# Reading a nanobody interface on YtxJ, mutation by mutation

The target is the bacillithiol system redox-active protein YtxJ, from Bacteroidota.

Target sequence: MKLFGSILGGTNKPENSSLSWQHLTDQLMLEELKEVSFEQPVMVYKHSTRCGISSMMLSRLERNYDLEQDALRCYFLDLIKYRNLSEQLAEAFGVRHESPQVMLIRNGKAVYHASHGDIDLTTIKEFLGL

Starting nanobody, the first baseline, numbered sequentially from its first residue: QVQLVESGGGLVQAGGSLRLSCAASGFTFPIEYVHWYRQAPGKEREWVAAIRTSTGSTHYADSVKGRFTISRDNAKNTVYLQMNSLKPEDTAVYYCNVDSYDPSGVLYDYWGQGTQVTVSS

Predicted starting complex, target first:
Amino acid sequence: MKLFGSILGGTNKPENSSLSWQHLTDQLMLEELKEVSFEQPVMVYKHSTRCGISSMMLSRLERNYDLEQDALRCYFLDLIKYRNLSEQLAEAFGVRHESPQVMLIRNGKAVYHASHGDIDLTTIKEFLGL
Amino acid sequence: QVQLVESGGGLVQAGGSLRLSCAASGFTFPIEYVHWYRQAPGKEREWVAAIRTSTGSTHYADSVKGRFTISRDNAKNTVYLQMNSLKPEDTAVYYCNVDSYDPSGVLYDYWGQGTQVTVSS
């Protein structure tokens, strides 16, 4: 079977994206990301597969992503599959749940969050000092 | 009522050591992390170290790694910062910080009054 052109195997992913998601799927991973946040900044993106704005913001973030691999550890949370984790994340960092939402975590604390159309890589880079 | 009380600051020669203490009292919910921050004159407050109270896991800023050690005594509800091989650039006010979340997810962010550390050359 011969696939057409470059990248048919990755059809649901933007070309040339440097963003590598770690999917957040259980509470143990949530506790581990707190520890990870002491070694490198953490971003959590809360995504709803039923929300057009969430898909647009996700696509824009991925398309514009230009950070080096060790600059930011990126977690992806599917809000349809893992609703309890979204609530646990909100409690863990004191950030009211919204959809879509991005959270930036450093040294065990949420240092920034944005929701809906306010999700923007340039602002995230400013909080990282980049 | 919630209190964080730092102690152990002072004047020390470069290469010397100090041990800071942060005594915590009056908290009605679990403390997950205890942090140390510092602020030198004319500079922004910077994170120094943290300890996770449940596991004892420790974390350090690159500028202090290998010289500073954070530890806890749960029986005394006290966290320590052992500072060895001190340098003049370690001169700052050192703050103990706790952020704690109640069951409803409300963040309570507490700071001590600070303790002065002065390292002379």

Every structure and every binding outcome described here was computed by a structure prediction model; none was measured in a laboratory.

## CDR1 against the Glu31–Phe38 helix

The first variant carried two mutations, Tyr33→Leu in CDR1 and Ser57→Gly in CDR2. Together they were predicted to be strongly harmful, and the baseline stood. In the baseline, Tyr33 hydrogen-bonded to the target's Glu35 and packed against its Phe38, while Ser57 also hydrogen-bonded to Glu35. The model could not place the variant with confidence, so its new contacts cannot be read. Neither leucine nor glycine has a polar side chain to offer Glu35, which may be why the pair failed.

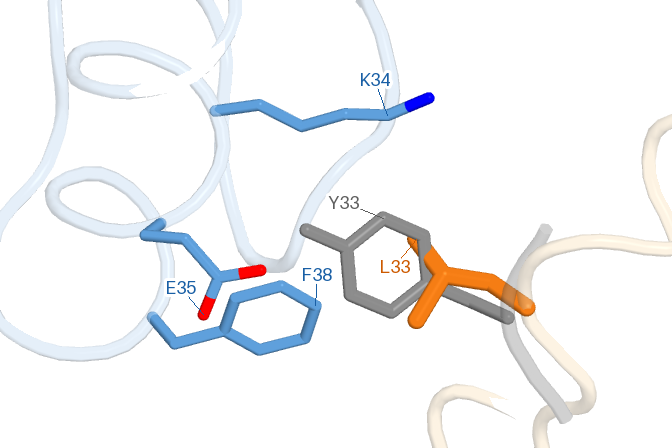
Tyr33→Leu in close-up, with the old side chain in gray, the new one in orange and the target's Lys34, Glu35 and Phe38 in blue. Dashes in these pictures mark polar contacts in a single prediction; a bond that most other predictions lack is treated as absent in the text.

The next variant combined Tyr33→Glu, Ser57→Leu and, in CDR3, Asn97→Arg. It was far inferior to the baseline by the score. Asn97 had hydrogen-bonded to the target's Lys109, and the other two residues had served Glu35 as before. Again no reliable placement emerged. The new charges look poorly matched: Glu33 would bring a negative charge towards Glu35, and Arg97 a positive one towards Lys109. Either clash could have contributed, and the variant does not separate them.

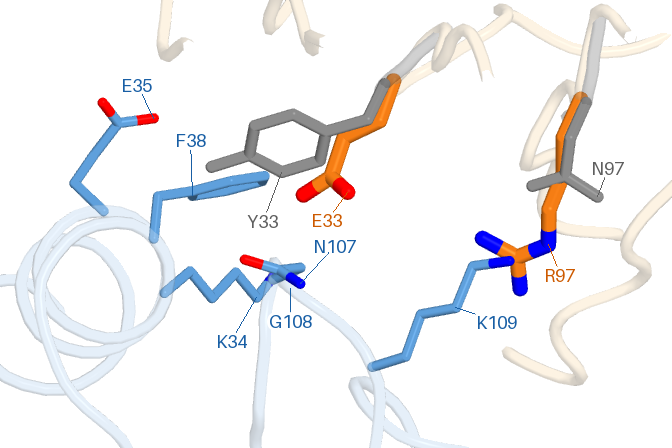
Tyr33→Glu and Asn97→Arg, laid onto the earlier design's pose, near Lys34, Glu35, Phe38, Asn107, Gly108 and Lys109 of the target.

Tyr33→Arg, Ser57→Asp and Tyr101→His, the last in CDR3, were tried together next. This variant was predicted to be harmful, though less severely than the two before it. Here the contacts were visible. Arg33 formed salt bridges with the target's Glu31 and Glu35 and still packed on Phe38, but it also sat near Lys34, a like charge. Asp57 faced Glu35, another like charge. His101 kept a hydrogen bond to the target's backbone, at Glu91 rather than Ala92, and packed only on Ala92, where Tyr101 had packed on both. The binder's Glu32 lost its salt bridge with Lys34. The new repulsions probably offset what Arg33 gained.

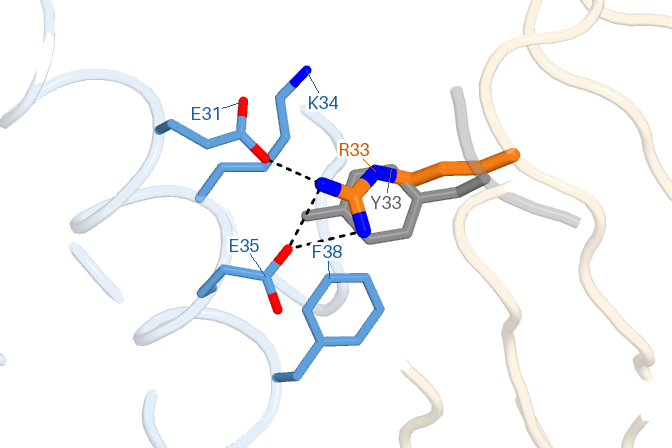
Tyr33→Arg beside the target's Glu31, Lys34, Glu35 and Phe38.

A further variant paired Tyr33→Asp with Gly105→Pro in CDR3. By the score it was far inferior, and the baseline was kept. Gly105 had made only a marginal contact with the target's Glu91, whereas Tyr33 held its usual place between Glu35 and Phe38. The variant had no dependable pose. Aspartate is small, negatively charged and not aromatic, so it seems ill-suited to a site beside Glu35 and Phe38, although the proline may have played a part.

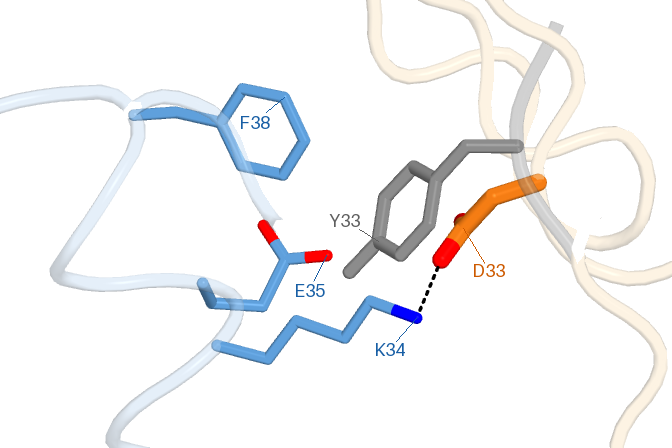
Tyr33→Asp beside the target's Lys34, Glu35 and Phe38.

Tyr33→Lys was then joined by Ala50→Tyr in CDR2. The combination was predicted to be strongly harmful. Ala50 had packed on the target's Phe38, next to the contact made by Tyr33. No trustworthy pose came back for the variant. Lysine could in principle pair with Glu35, but it would also approach Lys34, and tyrosine is much larger than the alanine it replaced. Crowding or repulsion may explain the result; the data do not say which.

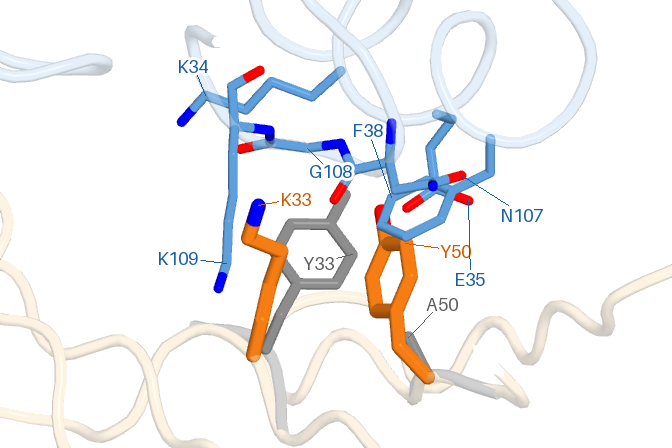
Tyr33→Lys and Ala50→Tyr, laid onto the earlier design's pose, with the target's Lys34, Glu35, Phe38, Asn107, Gly108 and Lys109.

The following variant changed a single residue, Tyr33→Val. It too was far inferior by the score, and this time the loss can be assigned to position 33 alone. The model gave no confident placement. Valine is nonpolar and smaller than tyrosine, so it could neither hydrogen-bond to Glu35 through its side chain nor offer an aromatic face to Phe38. Losing both abilities at once is the likeliest reason.

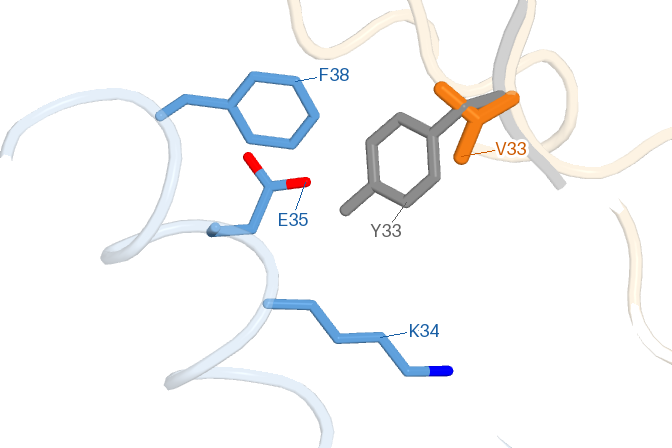
Tyr33→Val, laid onto the earlier design's pose, near the target's Lys34, Glu35 and Phe38.

## CDR3 and CDR2 on either side of the helix

Pro103→Ile, a single mutation in CDR3, was superior to the baseline by the score and was carried forward. Neither the old proline nor the new isoleucine made a steady contact with the target, and the binder's Tyr101 even lost its packing on Ala92. The contacts therefore do not explain the gain. An effect on the shape of the loop is possible, but nothing here demonstrates it.

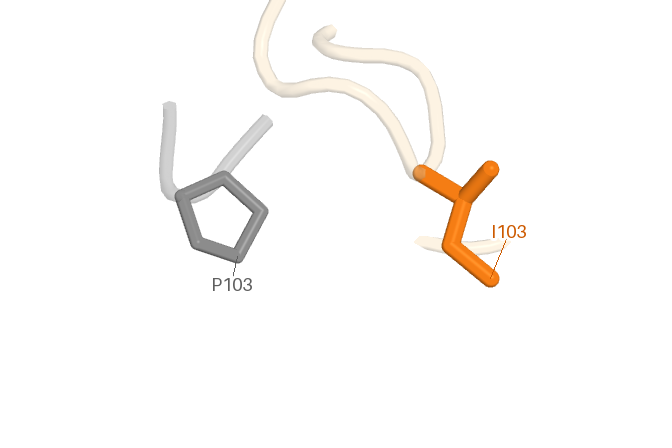
Pro103→Ile, with the old binder laid onto the new pose and no target residue close enough to be drawn.

On this new baseline, one variant brought together Ser57→Asn, His59→Trp and Asn97→Gln. It was predicted to be strongly harmful, so Ile103 remained the only change retained. Ser57 and His59, both in CDR2, had hydrogen-bonded to the target's Glu35, with His59 also packing on Phe38; Asn97 had hydrogen-bonded to Lys109. The variant could not be placed reliably. All three new side chains are larger than the old ones, so a poorer fit is plausible, but no single mutation can be blamed.

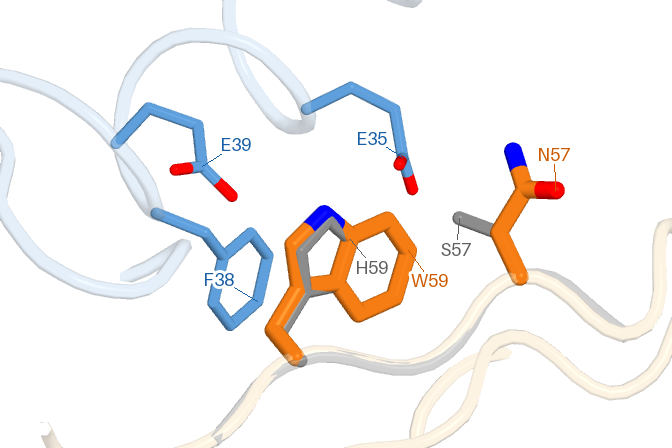
His59→Trp and Ser57→Asn, laid onto the earlier design's pose, near the target's Glu35, Phe38 and Glu39.

Arg52→Asn and His59→Arg in CDR2 were next combined with Asp99→Gln in CDR3. The score put this variant far below the baseline. Arg52 had formed salt bridges with the target's Glu31 and Glu35, and Asp99 one with Lys109. With no confident pose, the replacements' contacts are unknown. Asparagine and glutamine carry no charge, however, so neither could restore those salt bridges, which probably mattered. The share owed to Arg59 remains open.

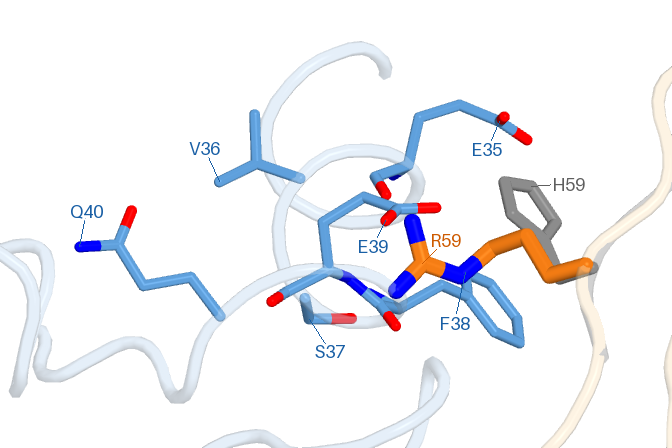
His59→Arg, laid onto the earlier design's pose, near the target's Glu35, Val36, Ser37, Phe38, Glu39 and Gln40.

Three CDR3 mutations followed as a set: Ser100→Ala, Tyr101→Arg and Gly105→Lys. The variant was predicted to be helpful and became the baseline. Positions 100 and 105 had no steady contact with the target before or after. Tyr101 had hydrogen-bonded to the backbone of Glu91 and Ala92 and packed on Glu91; Arg101 kept the bond to Glu91's backbone and the packing, but not the bond to Ala92. Added positive charge near the acidic Glu91 may have helped, though the gain belongs to the set and cannot be divided.

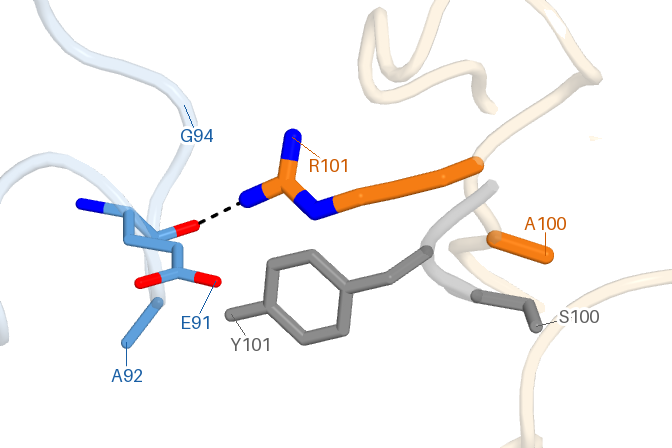
Tyr101→Arg and Ser100→Ala beside the target's Glu91, Ala92 and Gly94.

## Position 52 and the acidic pair Glu31 and Glu35

Arg52→Trp was tested alone. It was inferior to the baseline by the score, plainly but not drastically. Arg52 had formed salt bridges with the target's Glu31 and Glu35 and a hydrogen bond to Glu31's backbone, despite lying near the like-charged Lys34. Trp52 still packed on both glutamates, but without a charge to pair with theirs, which is the probable cost. The binder's Glu32 also lost its packing on Lys34.

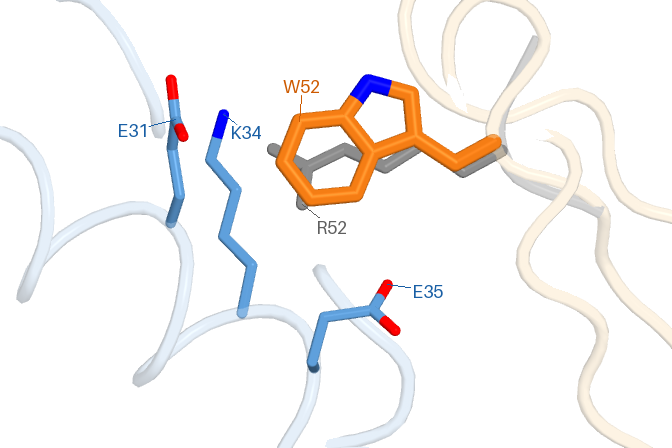
Arg52→Trp beside the target's Glu31, Lys34 and Glu35.

Another variant joined Tyr33→Trp, Arg52→Val and Asp99→Leu. It was predicted to be strongly harmful. The model found no secure placement for it. Valine and leucine are uncharged, so the salt bridges of Arg52 with Glu31 and Glu35, and of Asp99 with Lys109, could not have been kept. Trp33 retained aromatic character, but its own effect is hidden by the other mutations.

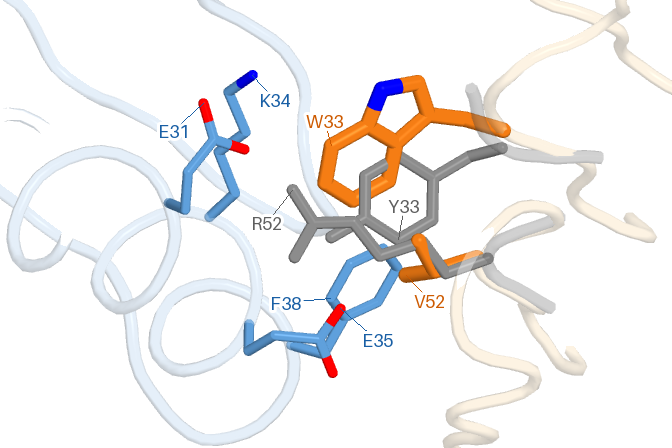
Tyr33→Trp and Arg52→Val, laid onto the earlier design's pose, with the target's Glu31, Lys34, Glu35 and Phe38.

Arg52→Ile, again a lone mutation, was far inferior by the score. Its pose was too uncertain to interpret. Isoleucine, like tryptophan, has no charge to offer Glu31 and Glu35, and it is also smaller and not aromatic. That may be why it fared worse than Trp52, which at least remained packed against the two glutamates.

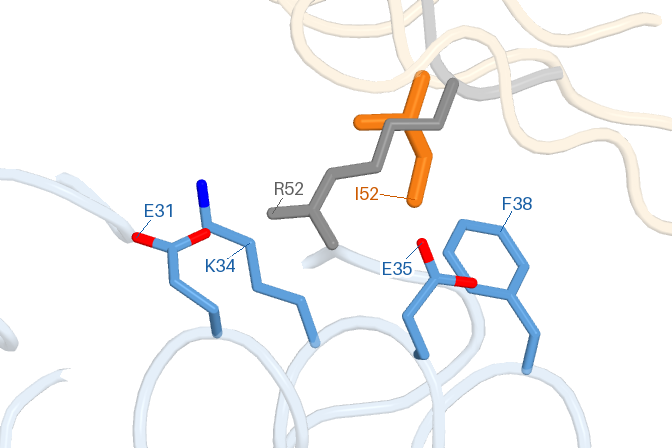
Arg52→Ile beside the target's Glu31, Lys34, Glu35 and Phe38.

## CDR3 along Ala90–Val95 and Lys109

Phe29→Gly in CDR1 and Val106→Phe in CDR3 were introduced together. The variant was superior by the score, and both mutations entered the baseline. Position 29 had no steady contact in either form. At 106, valine had none, while Phe106 packed on the target's Ala90, Glu91, Gly94 and Val95. The neighbouring Leu107 gained a backbone-to-backbone hydrogen bond with Glu91 and packing on Ala92. Arg101, in turn, lost its hydrogen bond to Glu91's backbone. The larger nonpolar surface of phenylalanine probably suited this patch, though Gly29 cannot be excluded as a contributor.

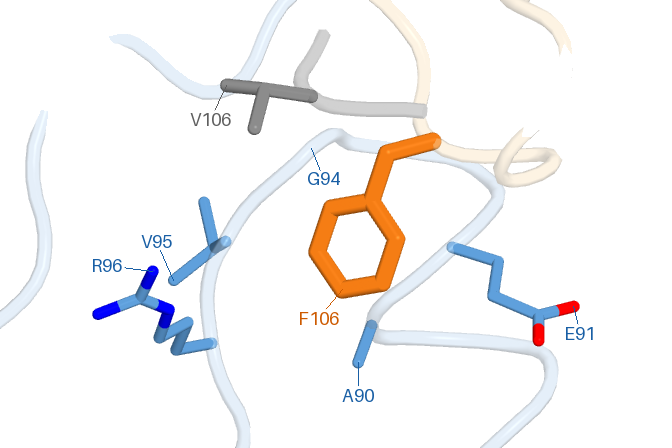
Val106→Phe, with the old binder laid onto the new pose, near the target's Ala90, Glu91, Gly94, Val95 and Arg96.

Glu32→Leu in CDR1 and Leu107→Lys in CDR3 made up the next variant, which was predicted to be harmful. Leu32 could not replace the salt bridge Glu32 had made with the target's Lys34, and neither new residue held a steady contact. With Lys107, the backbone hydrogen bond to Glu91 and the packing on Ala92 and Phe93 disappeared. Asp99 gained a salt bridge with Lys34, but Arg52 lost its salt bridge with Glu31. Lysine's charge probably suited the nonpolar contacts poorly, though the two mutations were never separated.

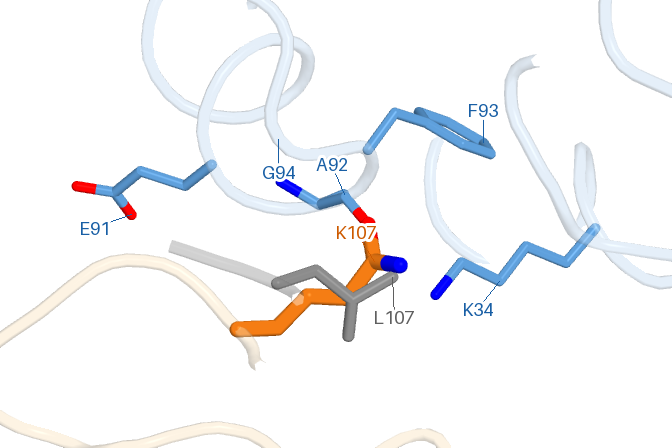
Leu107→Lys beside the target's Lys34, Glu91, Ala92, Phe93 and Gly94.

A variant with Tyr33→Val, Arg101→Ser and Lys105→Arg came next. By the score it was far inferior. Arg101 had by now only a slight contact with Glu91 and Ala92, and Lys105 packed on Glu91. No confident pose was obtained. Val33 had already been strongly harmful alone in an earlier baseline, so the loss of tyrosine's polar and aromatic contacts probably weighed here too. The effects of Ser101 and Arg105 cannot be read.

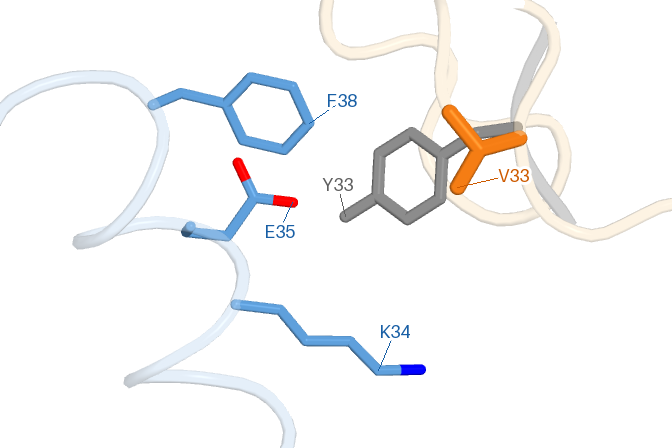
Tyr33→Val beside the target's Lys34, Glu35 and Phe38.

Asp109→Gly, at the end of CDR3, was a single mutation and was predicted to be harmful, though not among the most severe. Asp109 had formed a salt bridge with the target's Lys109; glycine, which has no side chain, left only a faint contact there. Losing that charge pair is the simplest explanation. Elsewhere, Arg52 lost its hydrogen bond to Glu31's backbone and Leu107 its packing on Phe93.

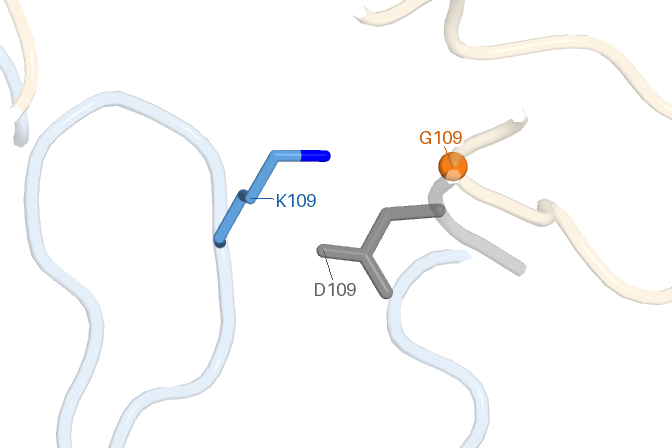
Asp109→Gly beside the target's Lys109.

Asp99→Ile, Arg101→Thr and Leu107→Trp were also tested as a group. The variant was far inferior to the baseline, which stayed unchanged. No dependable placement was found. Ile99 could not maintain the salt bridge between Asp99 and the target's Lys109, and Trp107 is much bulkier than the leucine that had packed on Ala92 and Phe93. Either may have been costly; the grouping leaves their shares unknown.

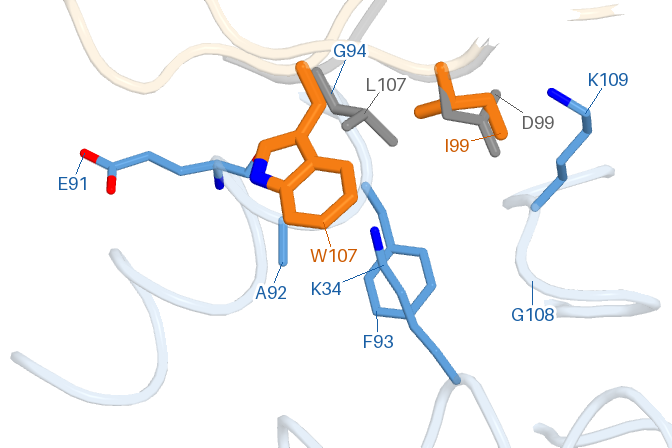
Leu107→Trp and Asp99→Ile, laid onto the earlier design's pose, near the target's Lys34, Glu91, Ala92, Phe93, Gly94, Gly108 and Lys109.

## The assembled interface

The best design overall was the baseline carrying Gly29, Ala100, Arg101, Ile103, Lys105 and Phe106. It was far superior to the starting nanobody by the score, and its interface was predicted with confidence.

Final nanobody: QVQLVESGGGLVQAGGSLRLSCAASGFTGPIEYVHWYRQAPGKEREWVAAIRTSTGSTHYADSVKGRFTISRDNAKNTVYLQMNSLKPEDTAVYYCNVDARDISKFLYDYWGQGTQVTVSS

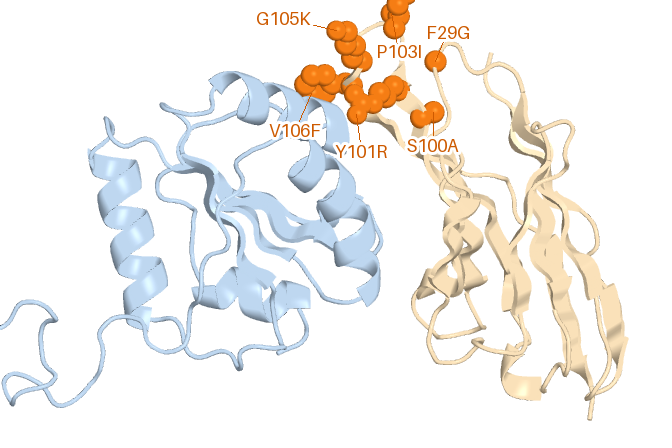
The whole final complex, with the target in pale blue, the binder in pale orange and the side chains that differ from the start as orange spheres.

## What this target wants from a binder

The predictions favor a binder that matches charge along the Glu31–Phe38 helix. Position 33 calls for tyrosine, which is both polar and aromatic: valine alone was strongly harmful, and no variant with another residue there succeeded, although most carried other mutations. Position 52 calls for arginine to pair with Glu31 and Glu35; tryptophan and isoleucine each fell short alone. Ser57 and His59 also serve Glu35, and Glu32 pairs with Lys34, but these were altered only in combination, so their individual weight is less certain.

At the target's Lys109, an acidic residue is favored at position 109, as the glycine variant showed by itself. Asp99 and Asn97 appear to support the same contact, with less direct evidence. Along Ala90–Val95, the predictions favor a large nonpolar residue at 106 and leucine at 107, again judged only from combined mutations. Arginine at 101 and lysine at 105 accompanied a gain near Glu91, without proof that either caused it. Isoleucine at 103 helped alone, for reasons the contacts do not reveal.

The things to avoid are negative charge facing Glu35, uncharged residues in place of the salt-bridging ones, and, more tentatively, bulky replacements at the close-packed positions 50, 59 and 107.